Scientist: The target is a bacterial DUF433 domain-containing protein, with this sequence: MPARLLYNGSNEDPMPHWQPAAYKEYQWIVADPQLLGGKLAIRGTRLAVSLILECLAGGMTLDDIDQSFDCDFPRQALPEVLKVASEFTDSFHVAA

The starting binder is a nanobody: EVQLVESGGGVVQPGGSLRLSCAASGFTVETSALSWVRQAPGKGPEWVSYIIGPQGIIRYADSVKGRFTISRDNSKNTLYLQMNSLRPEDTALYYCAKPGADFYDGYFDLSSQGTLVTVSS

Folding the sequences together gives this model.
């Protein structure tokens, strides 16, 4: 059976007993080349931070996300999702 | 048990169209996150498109934007992929996937065959 992908990622599943690397000092945000090709993801899930932001922007509640992905989305992760998005957008500048 | 059964593949000329179907059982399409994935000969799997939840949040890979359309018929519990303006590089085994069933494993009970799309002149 081919490996399952959520978004533009590796065709290899992660090894079942490793732990992905934390992103900076975040408790709930991970960044590991073996998970979603190194995209920022939510610890304990295969859900990219960008995917969660897209779902929220589309009007999904956290309960909708739980149902749609058959998961128990860690509610404590949401502030960190928003904070990391804020940091990335703050660093973006258009040329004058 | 979760099952996804793909159909609708075939051989078409460049510029042609095909519509793939993916019938779901064991879960509700409307409230799920569902994707189309393809695997070209000798290559790894490539994500194509998804549709998520009752809100119908849709995204496409850049390689297929403007040519492919994901949709679903909730009354038939079925996911579709309309493929237009097909190119030889779209040749692949196409299958649908439900990414939420075992998120660490990334594995679903998909049709073992998928549905082959061959685009050749």
């Amino acid at each position: 059976m081919p490996a399952r992908l959520l978004y533009n990622g590796s065709n290899e599943d992660p090894m079942p007993h490793w732990q992905p690397a934390a992103y900076k000092e975040y408790q709930w945000i991970v960044a590991d080349p073996q998970l979603l090709g190194g995209k920022l993801a939510i610890r304990g899930t295969r859900l990219a931070v960008s995917l969660i932001l897209e779902c929220l922007a589309g009007g999904m509640t956290l309960d909708d996300i739980d149902q749609s992905f058959d998961c128990d989305f860690p509610r404590q992760a949401l502030p960190e999702v928003l904070k990391v998005a804020s940091e990335f957008t703050d660093s973006f500048h258009v040329a004058a | 048990e979760v099952q996804l059964v793909e159909s609708g593949g075939g051989v078409v000329q460049p510029g042609g169209s095909l519509r793939l179907s993916c019938a779901a059982s064991g879960f509700t399409v409307e409230t799920s996150a569902l994707s189309w994935v393809r695997q070209a000969p000798g290559k790894g799997p490539e994500w194509v498109s998804y549709i998520i939840g009752p809100q119908g949040i849709i995204r496409y890979a850049d390689s297929v934007k403007g040519r492919f359309t994901i949709s679903r018929d909730n009354s038939k519990n079925t996911l579709y992929l309309q493929m237009n303006s097909l190119r030889p590089e779209d040749t692949a085994l196409y299958y649908c996937a439900k990414p939420g069933a075992d998120f660490y494993d990334g594995y679903f009970d998909l049709s073992s065959q998928g549905t082959l799309v061959t685009v050749s002149s």

Where does it sit?

Colleague: Against a helical surface that includes the target's nonpolar L51, C55 and F69 and acidic E54 and D64, with loops alongside. Numbering runs sequentially along each chain, with no antibody scheme. Every structure here, like every gain, loss or lack of change, is computed rather than measured.

Scientist: Call the best design so far the template. What does T31→L + G100→D do to it?

Colleague: Predicted binding is unchanged. The binder's T31 rests against target Q67, whereas L31 only grazes Q67 and S68. Position 100 trades a faint contact with target F69 for one with R46, so neither new side chain gains much purchase.

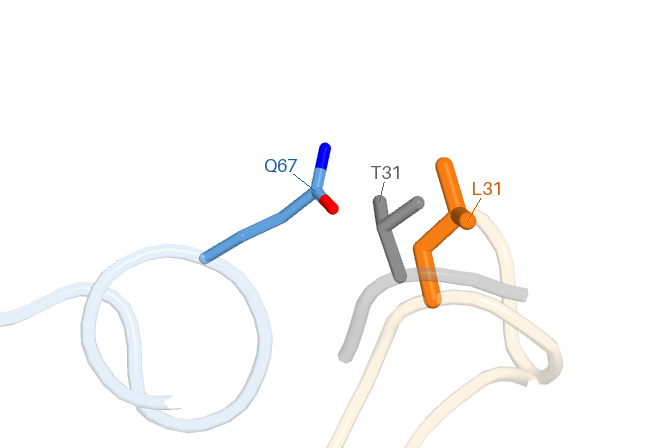
T31→L beside target Q67, with the old side chain gray, the new one orange and target residues blue. These views use one predicted model apiece and draw its polar contacts as dashes; some don't hold up in repeat predictions, and the text doesn't count them.

Scientist: And T31→N + I57→F?

Colleague: Predicted binding is greatly reduced. No reliable pose emerges, so the new contacts are unknown. The binder's I57 lies against target C55, G58 and M60, where a ring may be too bulky, but either substitution could be responsible.

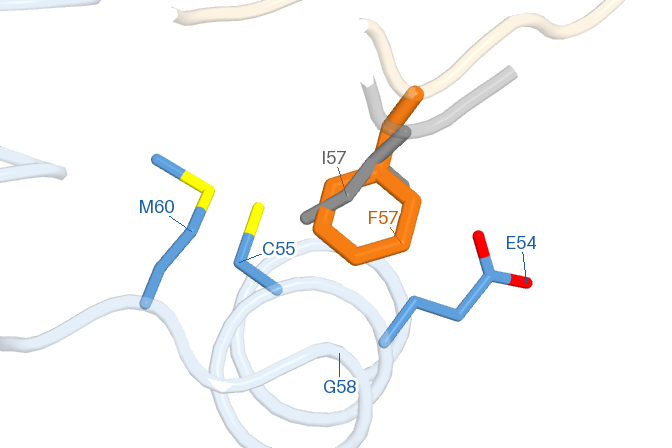
I57→F with target E54, C55, G58 and M60.

Scientist: What about S32→V + Y50→R?

Colleague: The modelled interface deteriorates. Binder position 50 gives up packing against target L51 for a salt bridge to E54, while V32 merely brushes target Q67 and S68. The binder's R59 also stops packing against E54. The arginines may compete, though the substitutions' effects can't be separated.

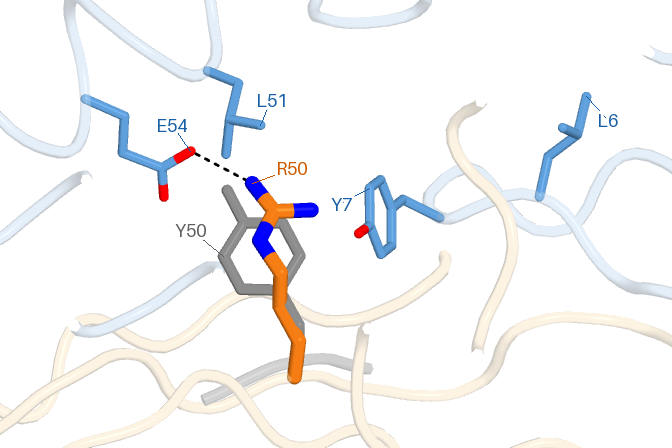
Y50→R with target L6, Y7, L51 and E54.

Scientist: What happens with R59→N?

Colleague: Predicted binding holds level. Arginine forms a salt bridge with target E54, while the shorter asparagine makes no lasting contact. That bridge appears dispensable here.

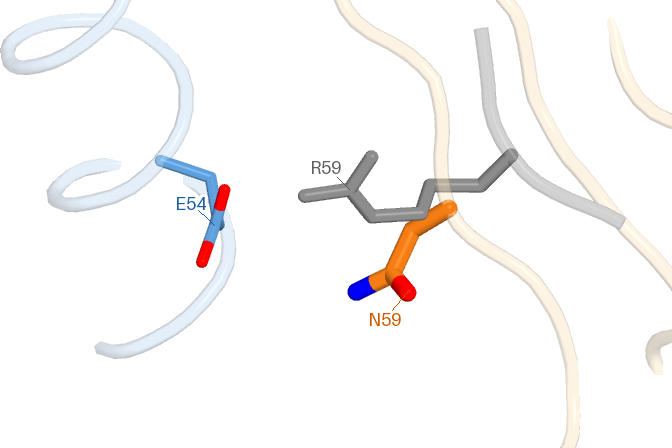
R59→N with target E54.

Scientist: How does I57→V fare?

Colleague: It makes no clear difference to predicted binding, so the template stays. Valine is one carbon smaller, yet still covers target C55, G58 and M60.

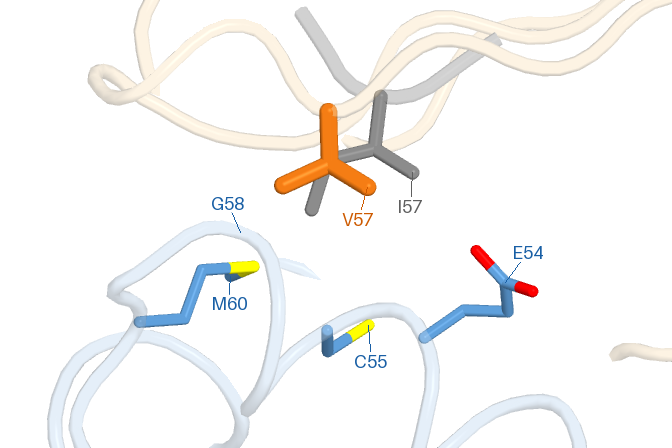
I57→V with target E54, C55, G58 and M60.

Scientist: And Y107→D?

Colleague: The modelled interface is about as good as before. A glancing contact with target R4 becomes a backbone hydrogen bond, but the pose shifts and binder F103 leaves target G44, perhaps offsetting it.

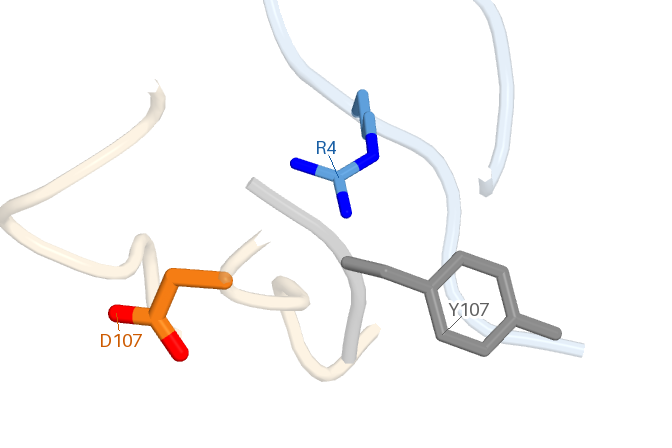
Y107→D near target R4, with the old binder laid onto the new pose.

Scientist: What about T31→L alone?

Colleague: Predicted binding is again unchanged. Leucine keeps threonine's packing against target Q67 and adds a backbone hydrogen bond to S68, with no evident benefit.

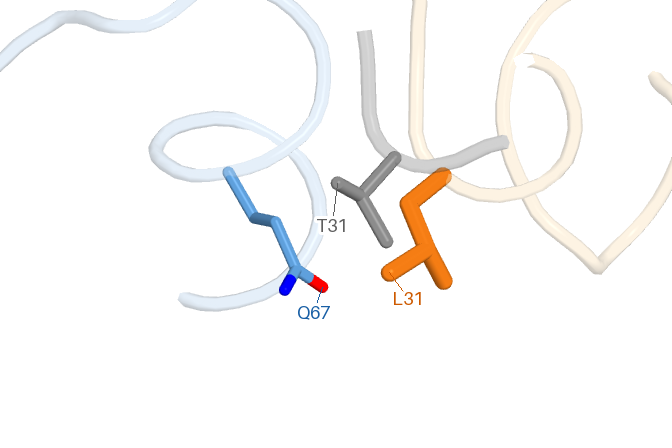
T31→L with target Q67.

Scientist: What does G53→Q do?

Colleague: It is predicted to weaken binding severely. The binder's glycine lies just within reach of target S68, and with glutamine the complex has no dependable arrangement. There may be no room for a side chain.

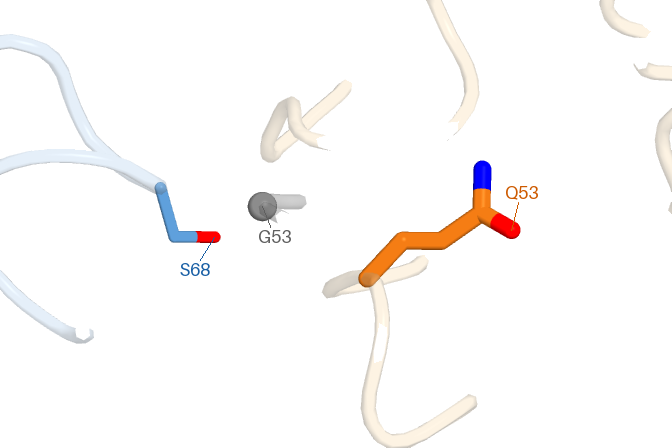
G53→Q with target S68.

Scientist: And R59→Y?

Colleague: Predicted binding is reduced. Tyrosine still leans on target E54, without the salt bridge. Since asparagine loses that bridge harmlessly, the likelier cause is the ring displacing the binder: its T31 comes off target Q67, and its Q55 off target M60, despite some new packing elsewhere.

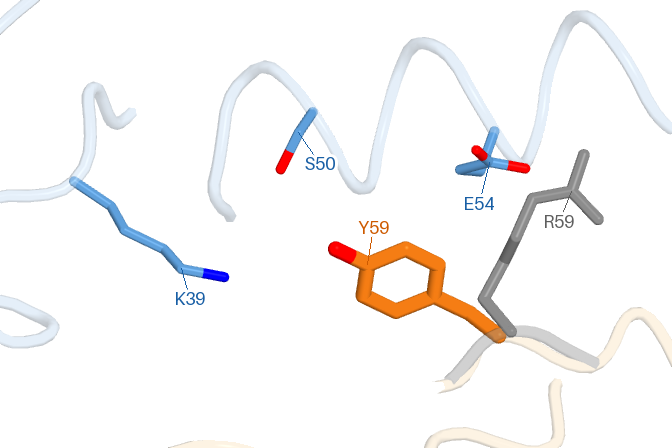
R59→Y with target K39, S50 and E54, the old binder laid onto the new pose.

Scientist: How about G53→N?

Colleague: Predicted binding falls sharply. Glycine's light touch on target S68 again gives way to an unreliable pose. Both amides fare badly, suggesting a tight space or a backbone shape that only glycine adopts easily.

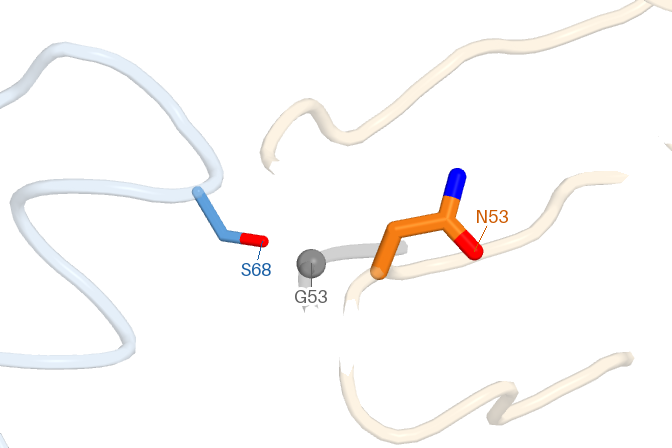
G53→N with target S68.

Scientist: What comes of D102→Y?

Colleague: Predicted binding is improved, and this variant becomes the template. Aspartate has no stable partner, whereas tyrosine packs against target T45 and C71 and hydrogen-bonds to the backbone of D72. Its ring and hydroxyl seem suited to these loops, and removing a negative charge near target D70 and D72 may help. In the shifted pose, binder D109 also forms a salt bridge with target R46.

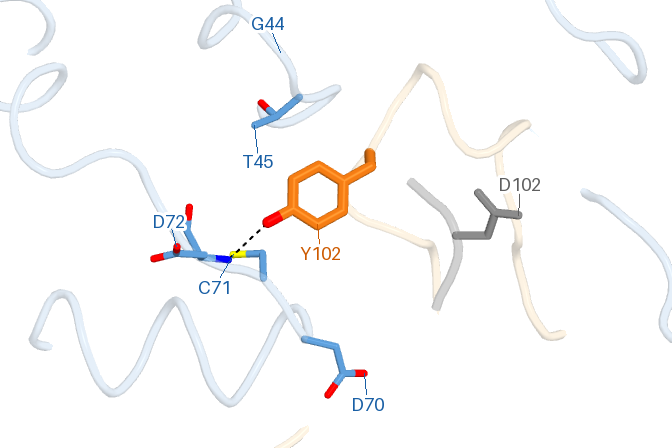
D102→Y with target G44, T45, D70, C71 and D72, the old binder laid onto the new pose.

Scientist: And Q55→Y on that template?

Colleague: The modelled interface deteriorates. Both side chains lie against target G59 and M60, but tyrosine exchanges glutamine's hydrogen bond to target D64 for one to the backbone of G59. The bond to the charged carboxylate is probably worth more.

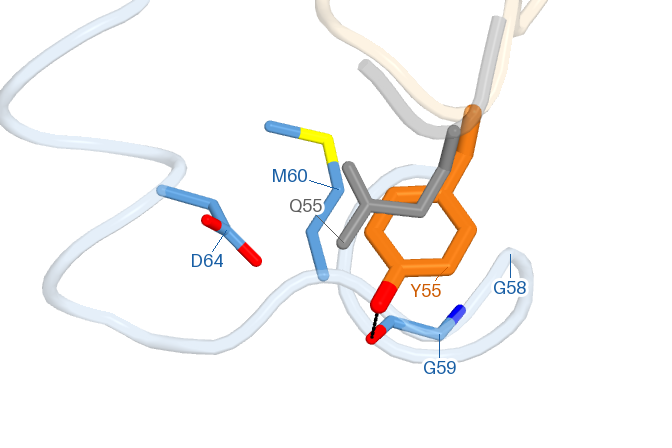
Q55→Y with target G58, G59, M60 and D64.

Scientist: What about S35→D + I57→V?

Colleague: The pair is predicted to strengthen binding, and both are carried forward. In this template I57 reaches only target G58 and M60, while V57 also meets C55. Binder F108 gains packing against target Y7, but D35 makes no persistent target contact. Valine alone is neutral on the starting design, so neither substitution can take the credit.

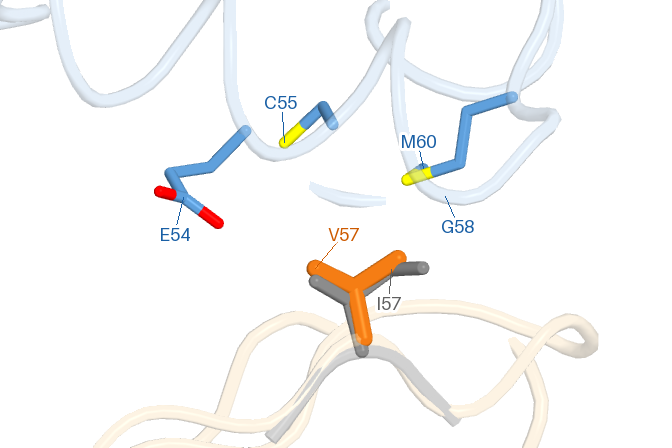
I57→V with target E54, C55, G58 and M60.

Scientist: How does Y50→H turn out?

Colleague: The modelled interface improves, giving a new template. Tyrosine's packing against target L51 is replaced by a hydrogen bond from histidine to target E54. The smaller polar ring may let the binder settle differently: its V57 moves from target C55 to E54, and its G100 gains a backbone hydrogen bond to target R46. The gain comes despite binder R59 nearing the similarly charged target K39.

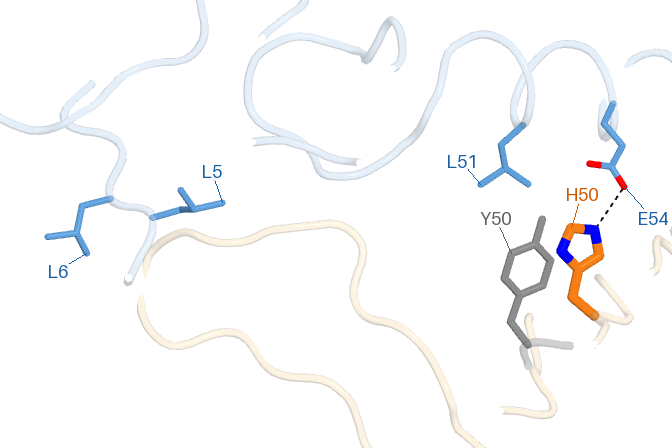
Y50→H with target L5, L6, L51 and E54.

Scientist: And V57→I + Y102→D?

Colleague: Predicted binding is greatly reduced. Isoleucine keeps valine's contacts and adds target C55, but aspartate loses tyrosine's hold on target T45, C71 and D72. The binder's G100 and D109 also lose their bonds to target R46. Given the earlier result for D102→Y alone, losing tyrosine is probably the main cause.

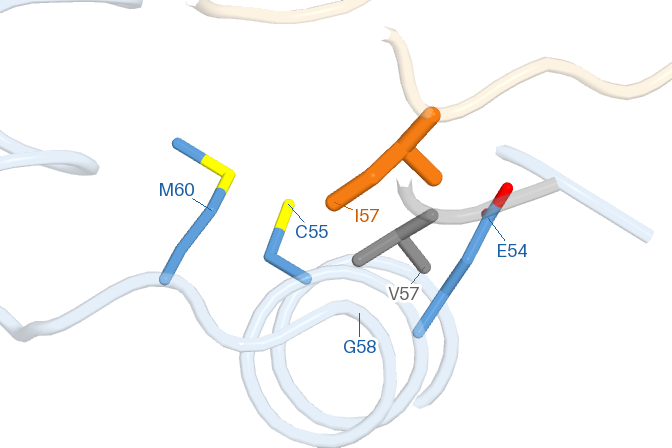
V57→I with target E54, C55, G58 and M60.

Scientist: What does I58→V do?

Colleague: It leaves predicted binding about where it is. Either side chain only skims target E54, so trimming it changes little, and the template keeps isoleucine.

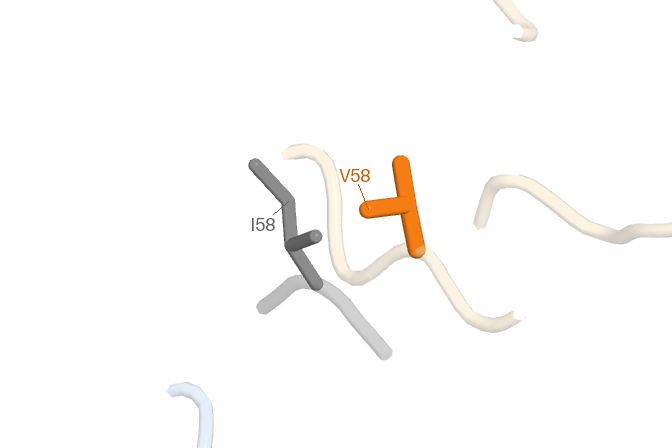
I58→V, with no target residue close enough to be drawn.

Scientist: And T31→L + A33→L?

Colleague: Together they are predicted to weaken binding. Their own contacts persist: position 31 meets target Q67, and position 33 keeps its backbone bond with target S68 and its packing against F69. However, binder Q55 separates from target G59, and binder A101 from target C71. Since T31→L alone is neutral on the starting design, extra bulk at 33 is the likelier culprit.

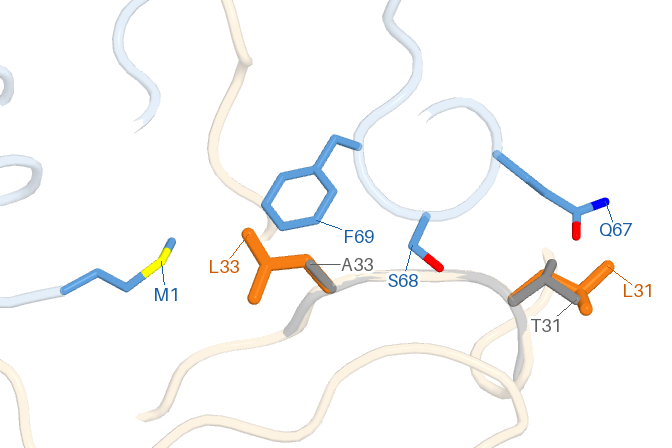
A33→L + T31→L with target M1, Q67, S68 and F69, the old binder laid onto the new pose.

Scientist: What about S32→D?

Colleague: Predicted binding is reduced. Serine makes only slight contact with target S68, while aspartate puts a negative charge beside target D70. Repulsion plausibly drives the shift in pose, in which binder G100 and D109 lose their bonds to target R46.

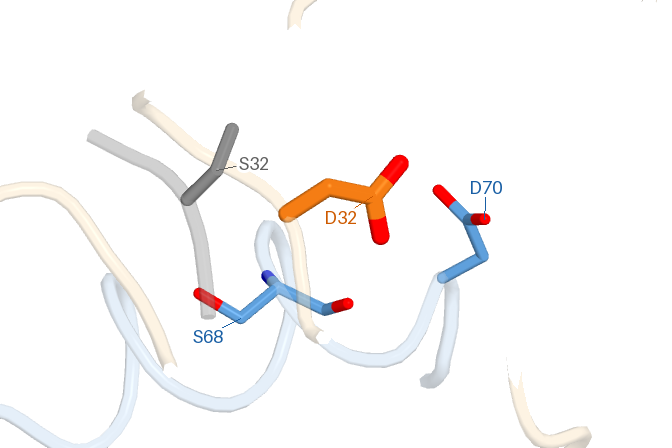
S32→D with target S68 and D70.

Scientist: Which design is best overall?

Colleague: The one carrying S35→D + Y50→H + I57→V + D102→Y. Its predicted binding is greatly improved over the start, and its interface is modelled with confidence: EVQLVESGGGVVQPGGSLRLSCAASGFTVETSALDWVRQAPGKGPEWVSHIIGPQGVIRYADSVKGRFTISRDNSKNTLYLQMNSLRPEDTALYYCAKPGAYFYDGYFDLSSQGTLVTVSS

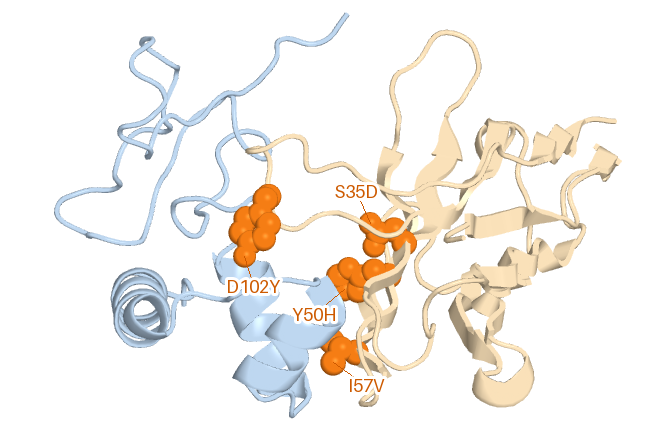
The whole final complex, with the target pale blue, the binder pale orange and side chains that differ from the start as orange spheres.

Scientist: So what does this target want from a binder?

Colleague: At the target's loops, the predictions favor tyrosine at binder position 102, offering a ring to T45 and C71 and a hydrogen bond to the backbone of D72. Around it, the binder's F103 covers target W18, L35, T45 and R46, its G100, A101 and D109 bond to R46, and its K98 pairs with target D70, though these supporting residues aren't varied individually.

Along the helices, they favor histidine at 50 to hydrogen-bond with target E54, glutamine at 55 for target D64, and a compact aliphatic side chain such as valine at 57. The binder's small A33 holds target S68 and F69, and its I52 covers target C55, M60 and F69. Binder D35 is retained, though contacts don't explain its role.

They argue against replacing the binder's G53, placing an acid at 32 or 102 near the target's acidic loop, or putting tyrosine at 55 or 59. Bulk at 33 or 57 and arginine at 50 also look unfavorable, although that evidence comes only from paired substitutions.